Changing an antibody Fv against a mycobacterial YopX domain protein

The target is a YopX protein domain-containing protein from Mycobacteriaceae, possibly just one domain of it: MMADSHLSMFVSNAWRERLGWDTMTSEQQETLAAYGLAMFRQGSDAARSSVRCDDIDKVKYEGRLVILEDGSRWEVDSFDVSTVDMWNADDKIAIIDGVMYNLTDADHADVSEED

The starting antibody Fv is: VH: EVQLVESGGGLVQPGRSLRLSCAASGFIVGERTMHWVRQAPGKGLEWVSGIKSNSDITGYADSVKGRFTISRDNAKNSLYLQMNSLRAEDTALYYCAKNVDDKSYRGSFMDVWGQGTMVTVSS VL: DIQMTQSPSSVSASVGDRVTITCRATQGIYKGLAWYQQKPGKAPKLLIYAISKLHSGVPSRFSGSGSGTDFTLTISSLQPEDFATYYCQQSFNPPVTFGGGTKVEIK

HC and LC mark the antibody's heavy and light chains, each numbered sequentially rather than by an antibody scheme. Every structure and outcome here is computed, with no measured affinity behind it.

The site spans a helical stretch (target S78 to V81, and T83), strands (R64, L65, E75, V76 and D110 to S112) and loops (Y61, E62, D77 and E114). It is largely acidic, with R64 as a positive exception and Y61 and F79 offering aromatic surfaces. The starting design is the first running best, and each variant is built on and compared with the running best of the moment.

What happens with HC G50I + HC K52Y + LC P94W? Prediction: the modelled interaction gets much weaker, and no reliable pose emerges. HC K52, in CDR-H2, forms salt bridges with target D80 and D110, which tyrosine cannot replace. The other changes add bulk beside target F79, so lost charge and crowding are both plausible causes.

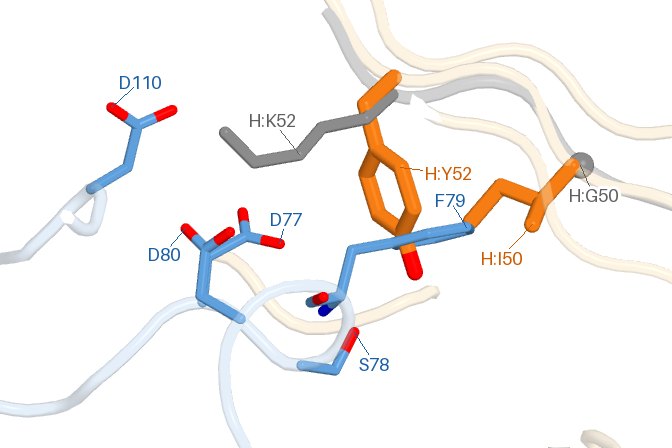
HC K52Y and HC G50I are overlaid on the earlier pose near target D77, F79, D80 and D110, with old side chains gray, new ones orange and target residues blue. Throughout, dashed lines are the polar contacts of just the one model drawn; a bond that most other predictions lack is treated as absent in the text.

How does HC K103D + HC S108R + LC Y30N fare? Prediction: affinity is far lower, with no dependable placement on the target. LC Y30, in CDR-L1, lies against target Y61, R64, L65 and E75 and hydrogen bonds to E114. Asparagine cannot cover that much surface. The CDR-H3 changes also put an acid near an acidic site and a long side chain near target S78 and F79, so any of the three may contribute.

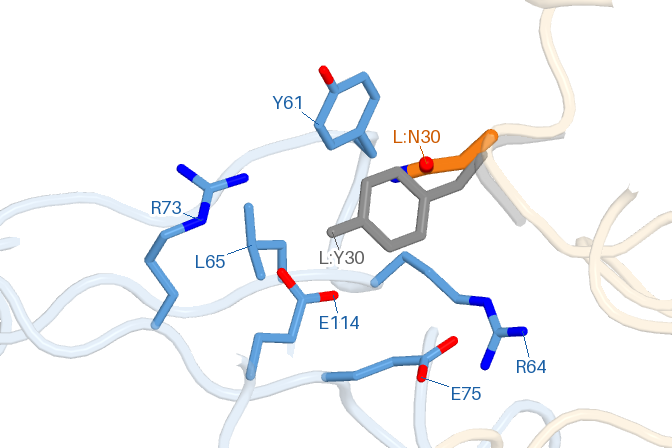
LC Y30N is overlaid on the earlier pose near target Y61, R64, L65, E75 and E114.

What comes of HC K52F + HC R106Y + LC Y30E? Prediction: the interaction weakens greatly, and the pose is uncertain. HC R106, in CDR-H3, runs along target E75 to D77 and pairs with the charge of D77. Removing two positive charges and adding a negative one probably suits this acidic surface poorly.

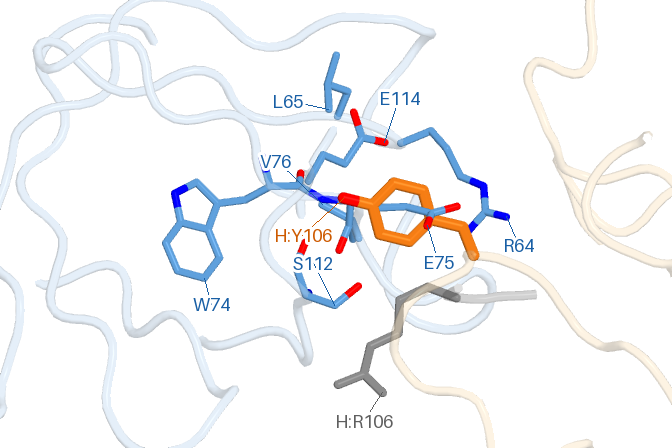
HC R106Y is overlaid on the earlier pose near target R64, E75, V76 and S112.

What does LC G32S do? Prediction: affinity is about the same, and the running best stands. Glycine only grazes target R64, while serine hydrogen bonds to it. Elsewhere, HC S104 gains a bond to target S112, but LC Q27 loses its bond to target E62 and LC F92 leaves target V81. The gains and losses may cancel.

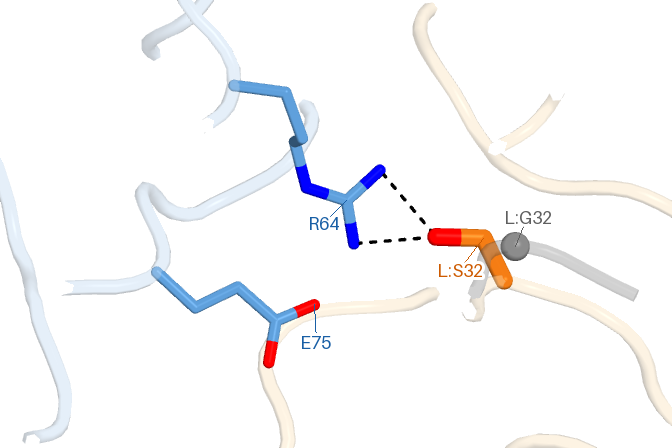
LC G32S is shown with target R64 and E75.

How about HC S53G + HC R106S + LC Y30L? Prediction: the modelled interaction gets weaker. Serine at HC 106 hydrogen bonds to target E75 and S112 but gives up the D77 salt bridge. Leucine at LC 30 keeps only the contact with target E75, and HC 53 loses its slight touch on target D110. The shorter side chains seem to leave too much surface uncovered.

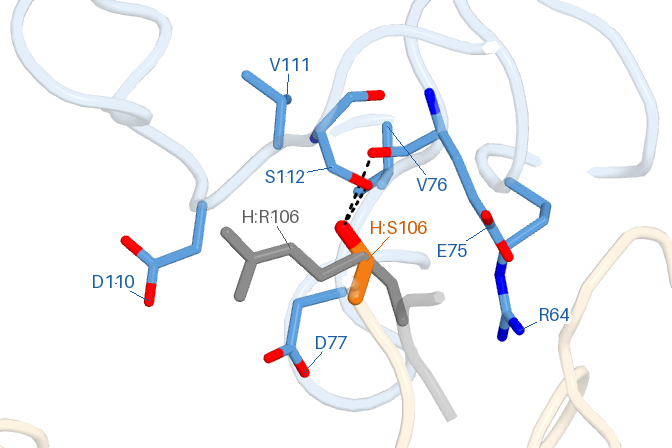
HC R106S is shown with target E75, V76, D77 and S112.

What follows from HC R106K + LC F92L? Prediction: affinity is higher, and both changes enter the running best. The lysine lacks arginine's salt bridge but lies along target E75, V76, D77, V111 and S112, and its backbone bonds to that of S78. In CDR-L3, leucine gives up phenylalanine's contacts with target Y61 and V81, stays against R64 and adds a backbone hydrogen bond to it. A better backbone fit may explain the gain, though neither change is tested alone.

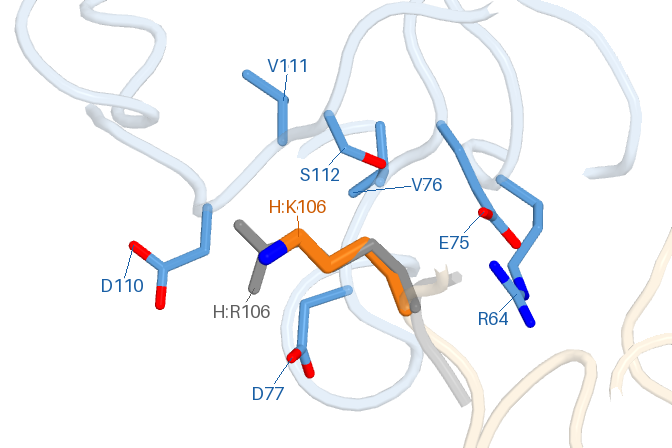
HC R106K is shown with target E75, V76, D77, V111 and S112.

What is the effect of LC P95V? Prediction: the modelled interaction gets stronger, and the valine is carried forward. Neither residue makes steady contact with the target. Neighboring LC P94 gains contact with target S78, while HC S108 loses a hydrogen bond there and some packing is lost elsewhere. The contacts do not explain the gain, although replacing proline may let CDR-L3 settle differently.

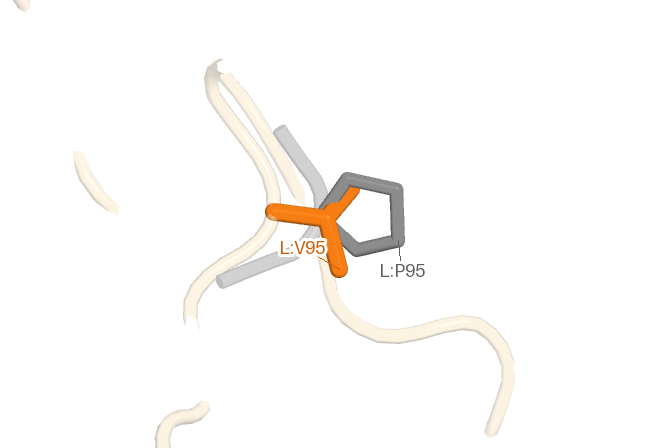
LC P95V is shown with no target residue close enough to draw.

Where does HC G107E lead? Prediction: affinity drops steeply. This CDR-H3 glycine sits just at the edge of target R64, E75 and S78. Glutamate forms a salt bridge with R64 but comes close to the like charge of E75. Backbone bonds from HC K106 to target E75 and from LC S91 to target R64 disappear, suggesting that the new side chain disturbs a tight junction.

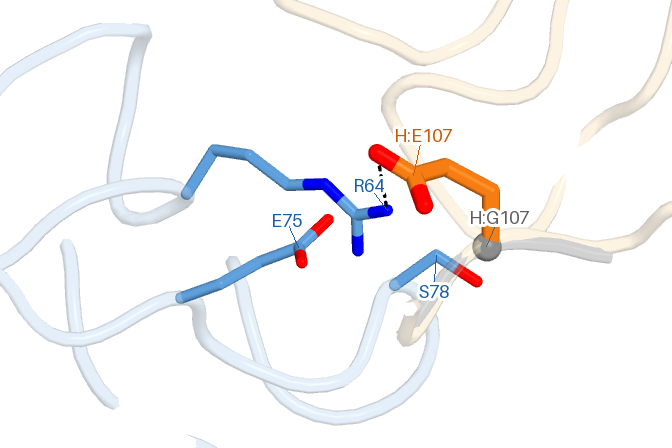
HC G107E is shown with target R64, E75 and S78.

And HC G107K + LC G28N + LC P94K? Prediction: the interaction is much weaker. Lysine at HC 107 pairs with target E75, yet the HC K106 backbone bond to E75 is again lost. LC K94 stays against target F79 and bonds to the S78 backbone, while LC N28 makes no steady contact. Both charges at HC 107 accompany a loss, hinting that space matters more than charge, though the other changes cloud the comparison.

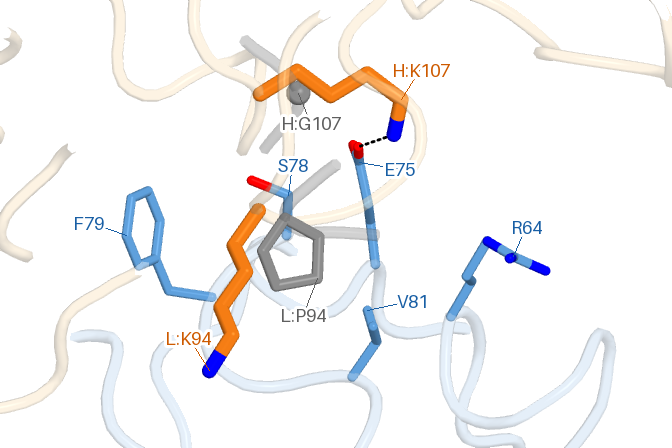
LC P94K and HC G107K are shown with target R64, E75, S78 and F79.

What results from LC Y30W + LC S91G + LC L92I? Prediction: affinity is far lower. Tryptophan covers the same patch as tyrosine but lacks its hydrogen bond to target E114. Glycine at LC 91 loses the backbone bond to target R64, whereas isoleucine keeps leucine's contacts. The lost bonds are plausible causes, but their shares cannot be separated.

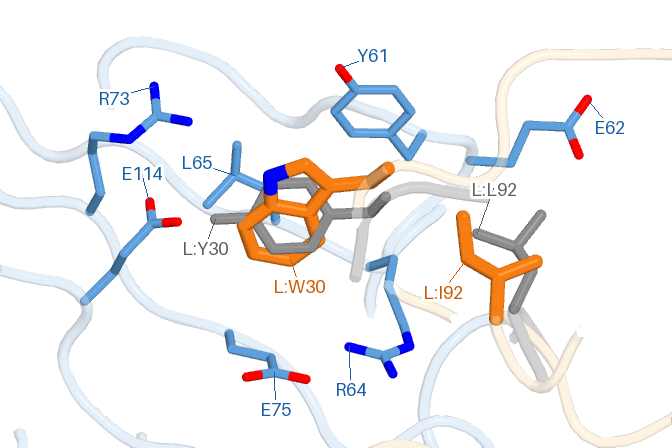
LC Y30W and LC L92I are shown with target Y61, R64, L65, E75 and E114.

How does the design respond to HC I57H + LC I29W? Prediction: the modelled interaction gets much weaker, and the pose shifts. In CDR-H2, histidine trades isoleucine's packing on target F79 for hydrogen bonds to the F79 backbone and D80. The bulky tryptophan reaches target Y61 and L65 and may push the antibody out of register. Despite new polar contacts, HC T33 leaves target F79 and HC K106 loses its backbone bond to target E75.

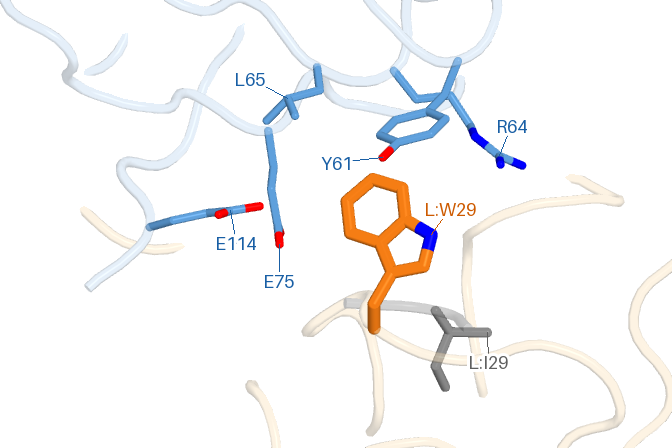
LC I29W is shown near target Y61 and L65, with the old binder laid onto the new pose.

What about HC G59R + HC K106I + HC S108P? Prediction: a large fall in affinity. Arginine gains packing and a hydrogen bond at target F79. Isoleucine touches the same residues as HC K106 but has neither its charge nor its backbone bonds to target E75 and S78. Proline, hardly touching the target, may constrain CDR-H3. Packing alone appears insufficient here.

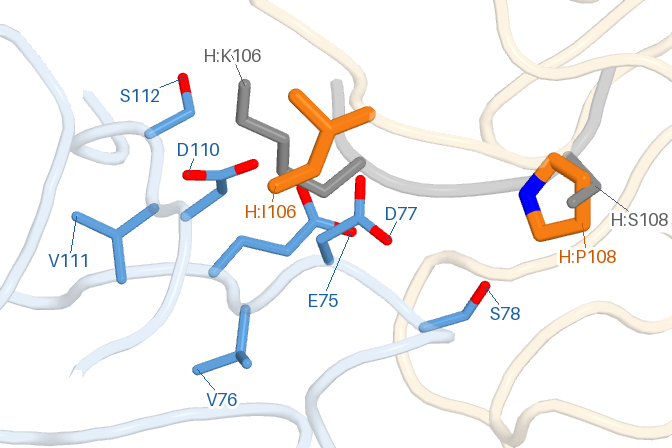
HC K106I and HC S108P are shown with target E75 to S78, V111 and S112.

What does HC K103Q bring? Prediction: affinity is essentially unchanged, so the lysine stays. It only brushes target S112, while glutamine makes a backbone hydrogen bond there. This CDR-H3 position seems not to need its positive charge.

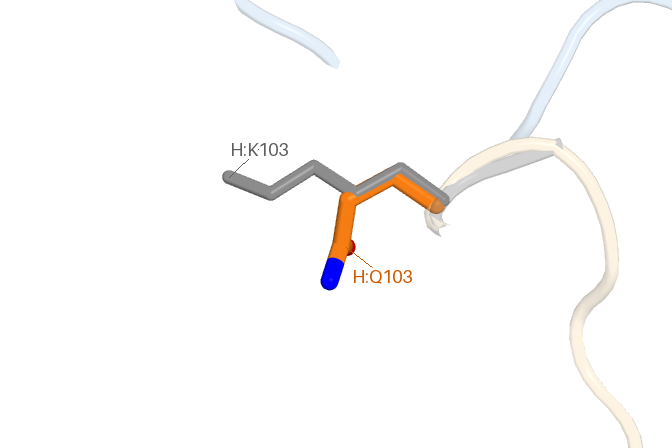
HC K103Q is shown with no target residue close enough to draw.

How does LC S91K turn out? Prediction: the interaction becomes far weaker, with no trustworthy pose. Serine holds target R64 through a backbone hydrogen bond. A long, positive side chain may crowd this spot or repel the arginine.

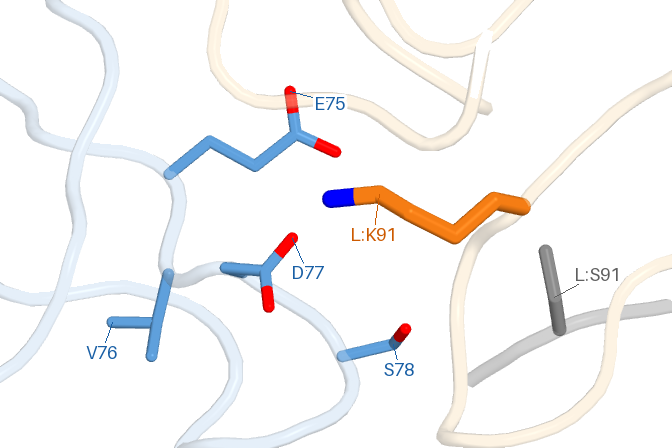
LC S91K is shown with target E75, V76, D77 and S78.

What happens with HC S104Y? Prediction: affinity is much lower. The backbone bond to target S112 survives, but HC K106 loses its backbone pairing with target S78, and LC K31 no longer packs against target E114. The ring adds no contact of its own and may distort CDR-H3.

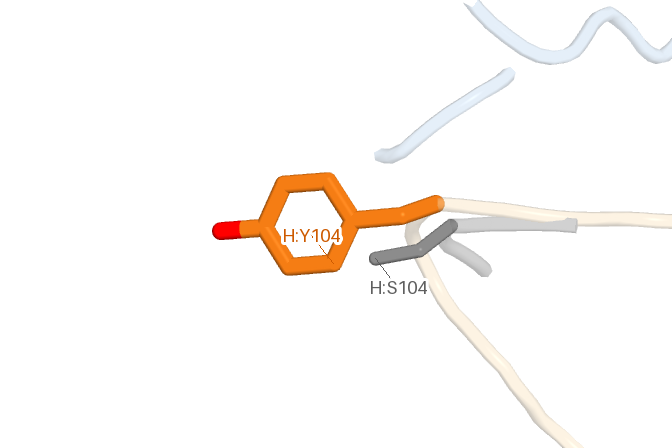
HC S104Y is shown with the old binder laid onto the new pose and no target residue close enough to draw.

What comes of HC I57M + HC Y105L + LC Y30G? Prediction: the modelled interaction weakens sharply, and no convincing pose is found. Glycine removes the whole LC Y30 side chain from its broad patch, a likely cause. However, the changes at HC 57, against target F79, and HC 105, at the fringe of target E75 and S112, may also matter.

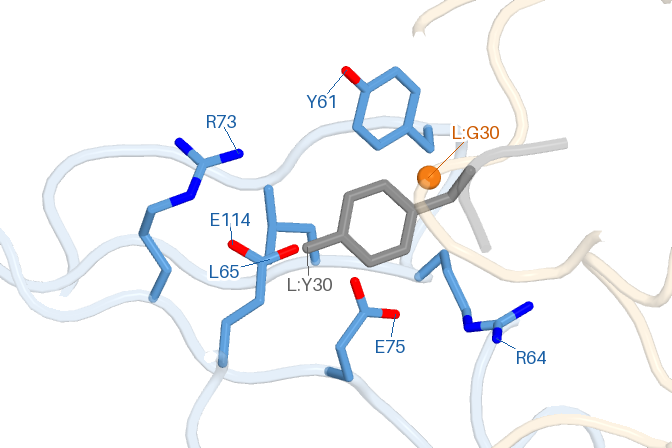
LC Y30G is shown with target Y61, R64, L65, E75 and E114.

How does HC I57K + LC G28E + LC G32S fare? Prediction: affinity is higher, and all three changes join the running best. Lysine keeps the packing on target F79 and adds a salt bridge to D80, a natural fit for its hydrocarbon stem and charged tip. Glutamate rests against target Y61, which glycine scarcely reaches, and serine bonds to target R64. LC G32S alone makes little difference in the starting design, so the other two may matter more, but neither is isolated.

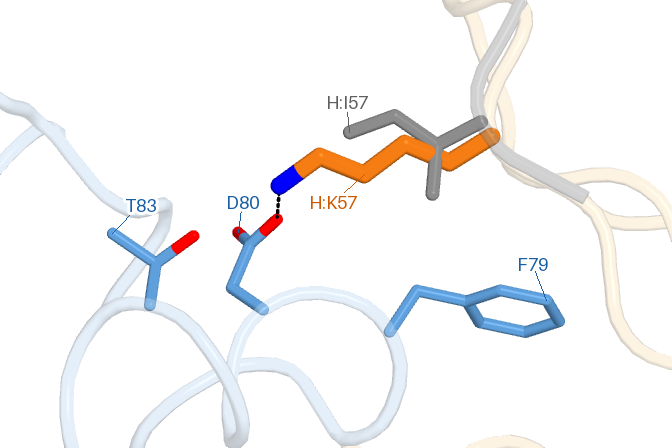
HC I57K is shown with target F79, D80 and T83.

The overall best carries HC I57K + HC R106K + LC G28E + LC G32S + LC F92L + LC P95V. Its modelled interface is confident, and its predicted affinity is far higher than at the start: VH: EVQLVESGGGLVQPGRSLRLSCAASGFIVGERTMHWVRQAPGKGLEWVSGIKSNSDKTGYADSVKGRFTISRDNAKNSLYLQMNSLRAEDTALYYCAKNVDDKSYKGSFMDVWGQGTMVTVSS VL: DIQMTQSPSSVSASVGDRVTITCRATQEIYKSLAWYQQKPGKAPKLLIYAISKLHSGVPSRFSGSGSGTDFTLTISSLQPEDFATYYCQQSLNPVVTFGGGTKVEIK

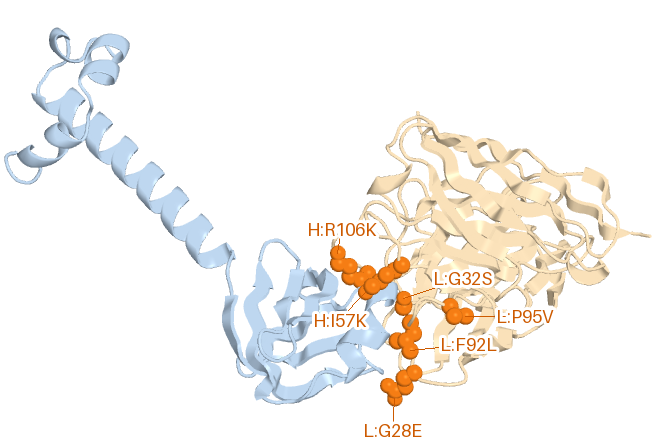
The final complex is shown with the target pale blue, the binder pale orange and the side chains that differ from the start as orange spheres.

For this target, the predictions favor lysines at HC 52 and HC 57 facing the acids around target F79, with HC T33 and LC P94 also resting on that ring. They favor lysine at HC 106, lying along target E75 to D77 with its backbone bonded to E75 and S78. On the light chain, they favor tyrosine at LC 30 for broad packing and a bond to target E114, which LC K31 also pairs with. Around target R64 they favor serine at LC 91 and leucine at LC 92, with valine at LC 95, away from the interface. The preferences at HC 52, 57 and 106 and at LC 30 and 92 rest on combined changes and are less certain.

The predictions argue against large side chains at HC 104, HC 107 and LC 91, and against stripping positive charge from HC 52 or HC 106. A new salt bridge or hydrogen bond seems worth little if it displaces the backbone bonds to target R64, E75 and S78.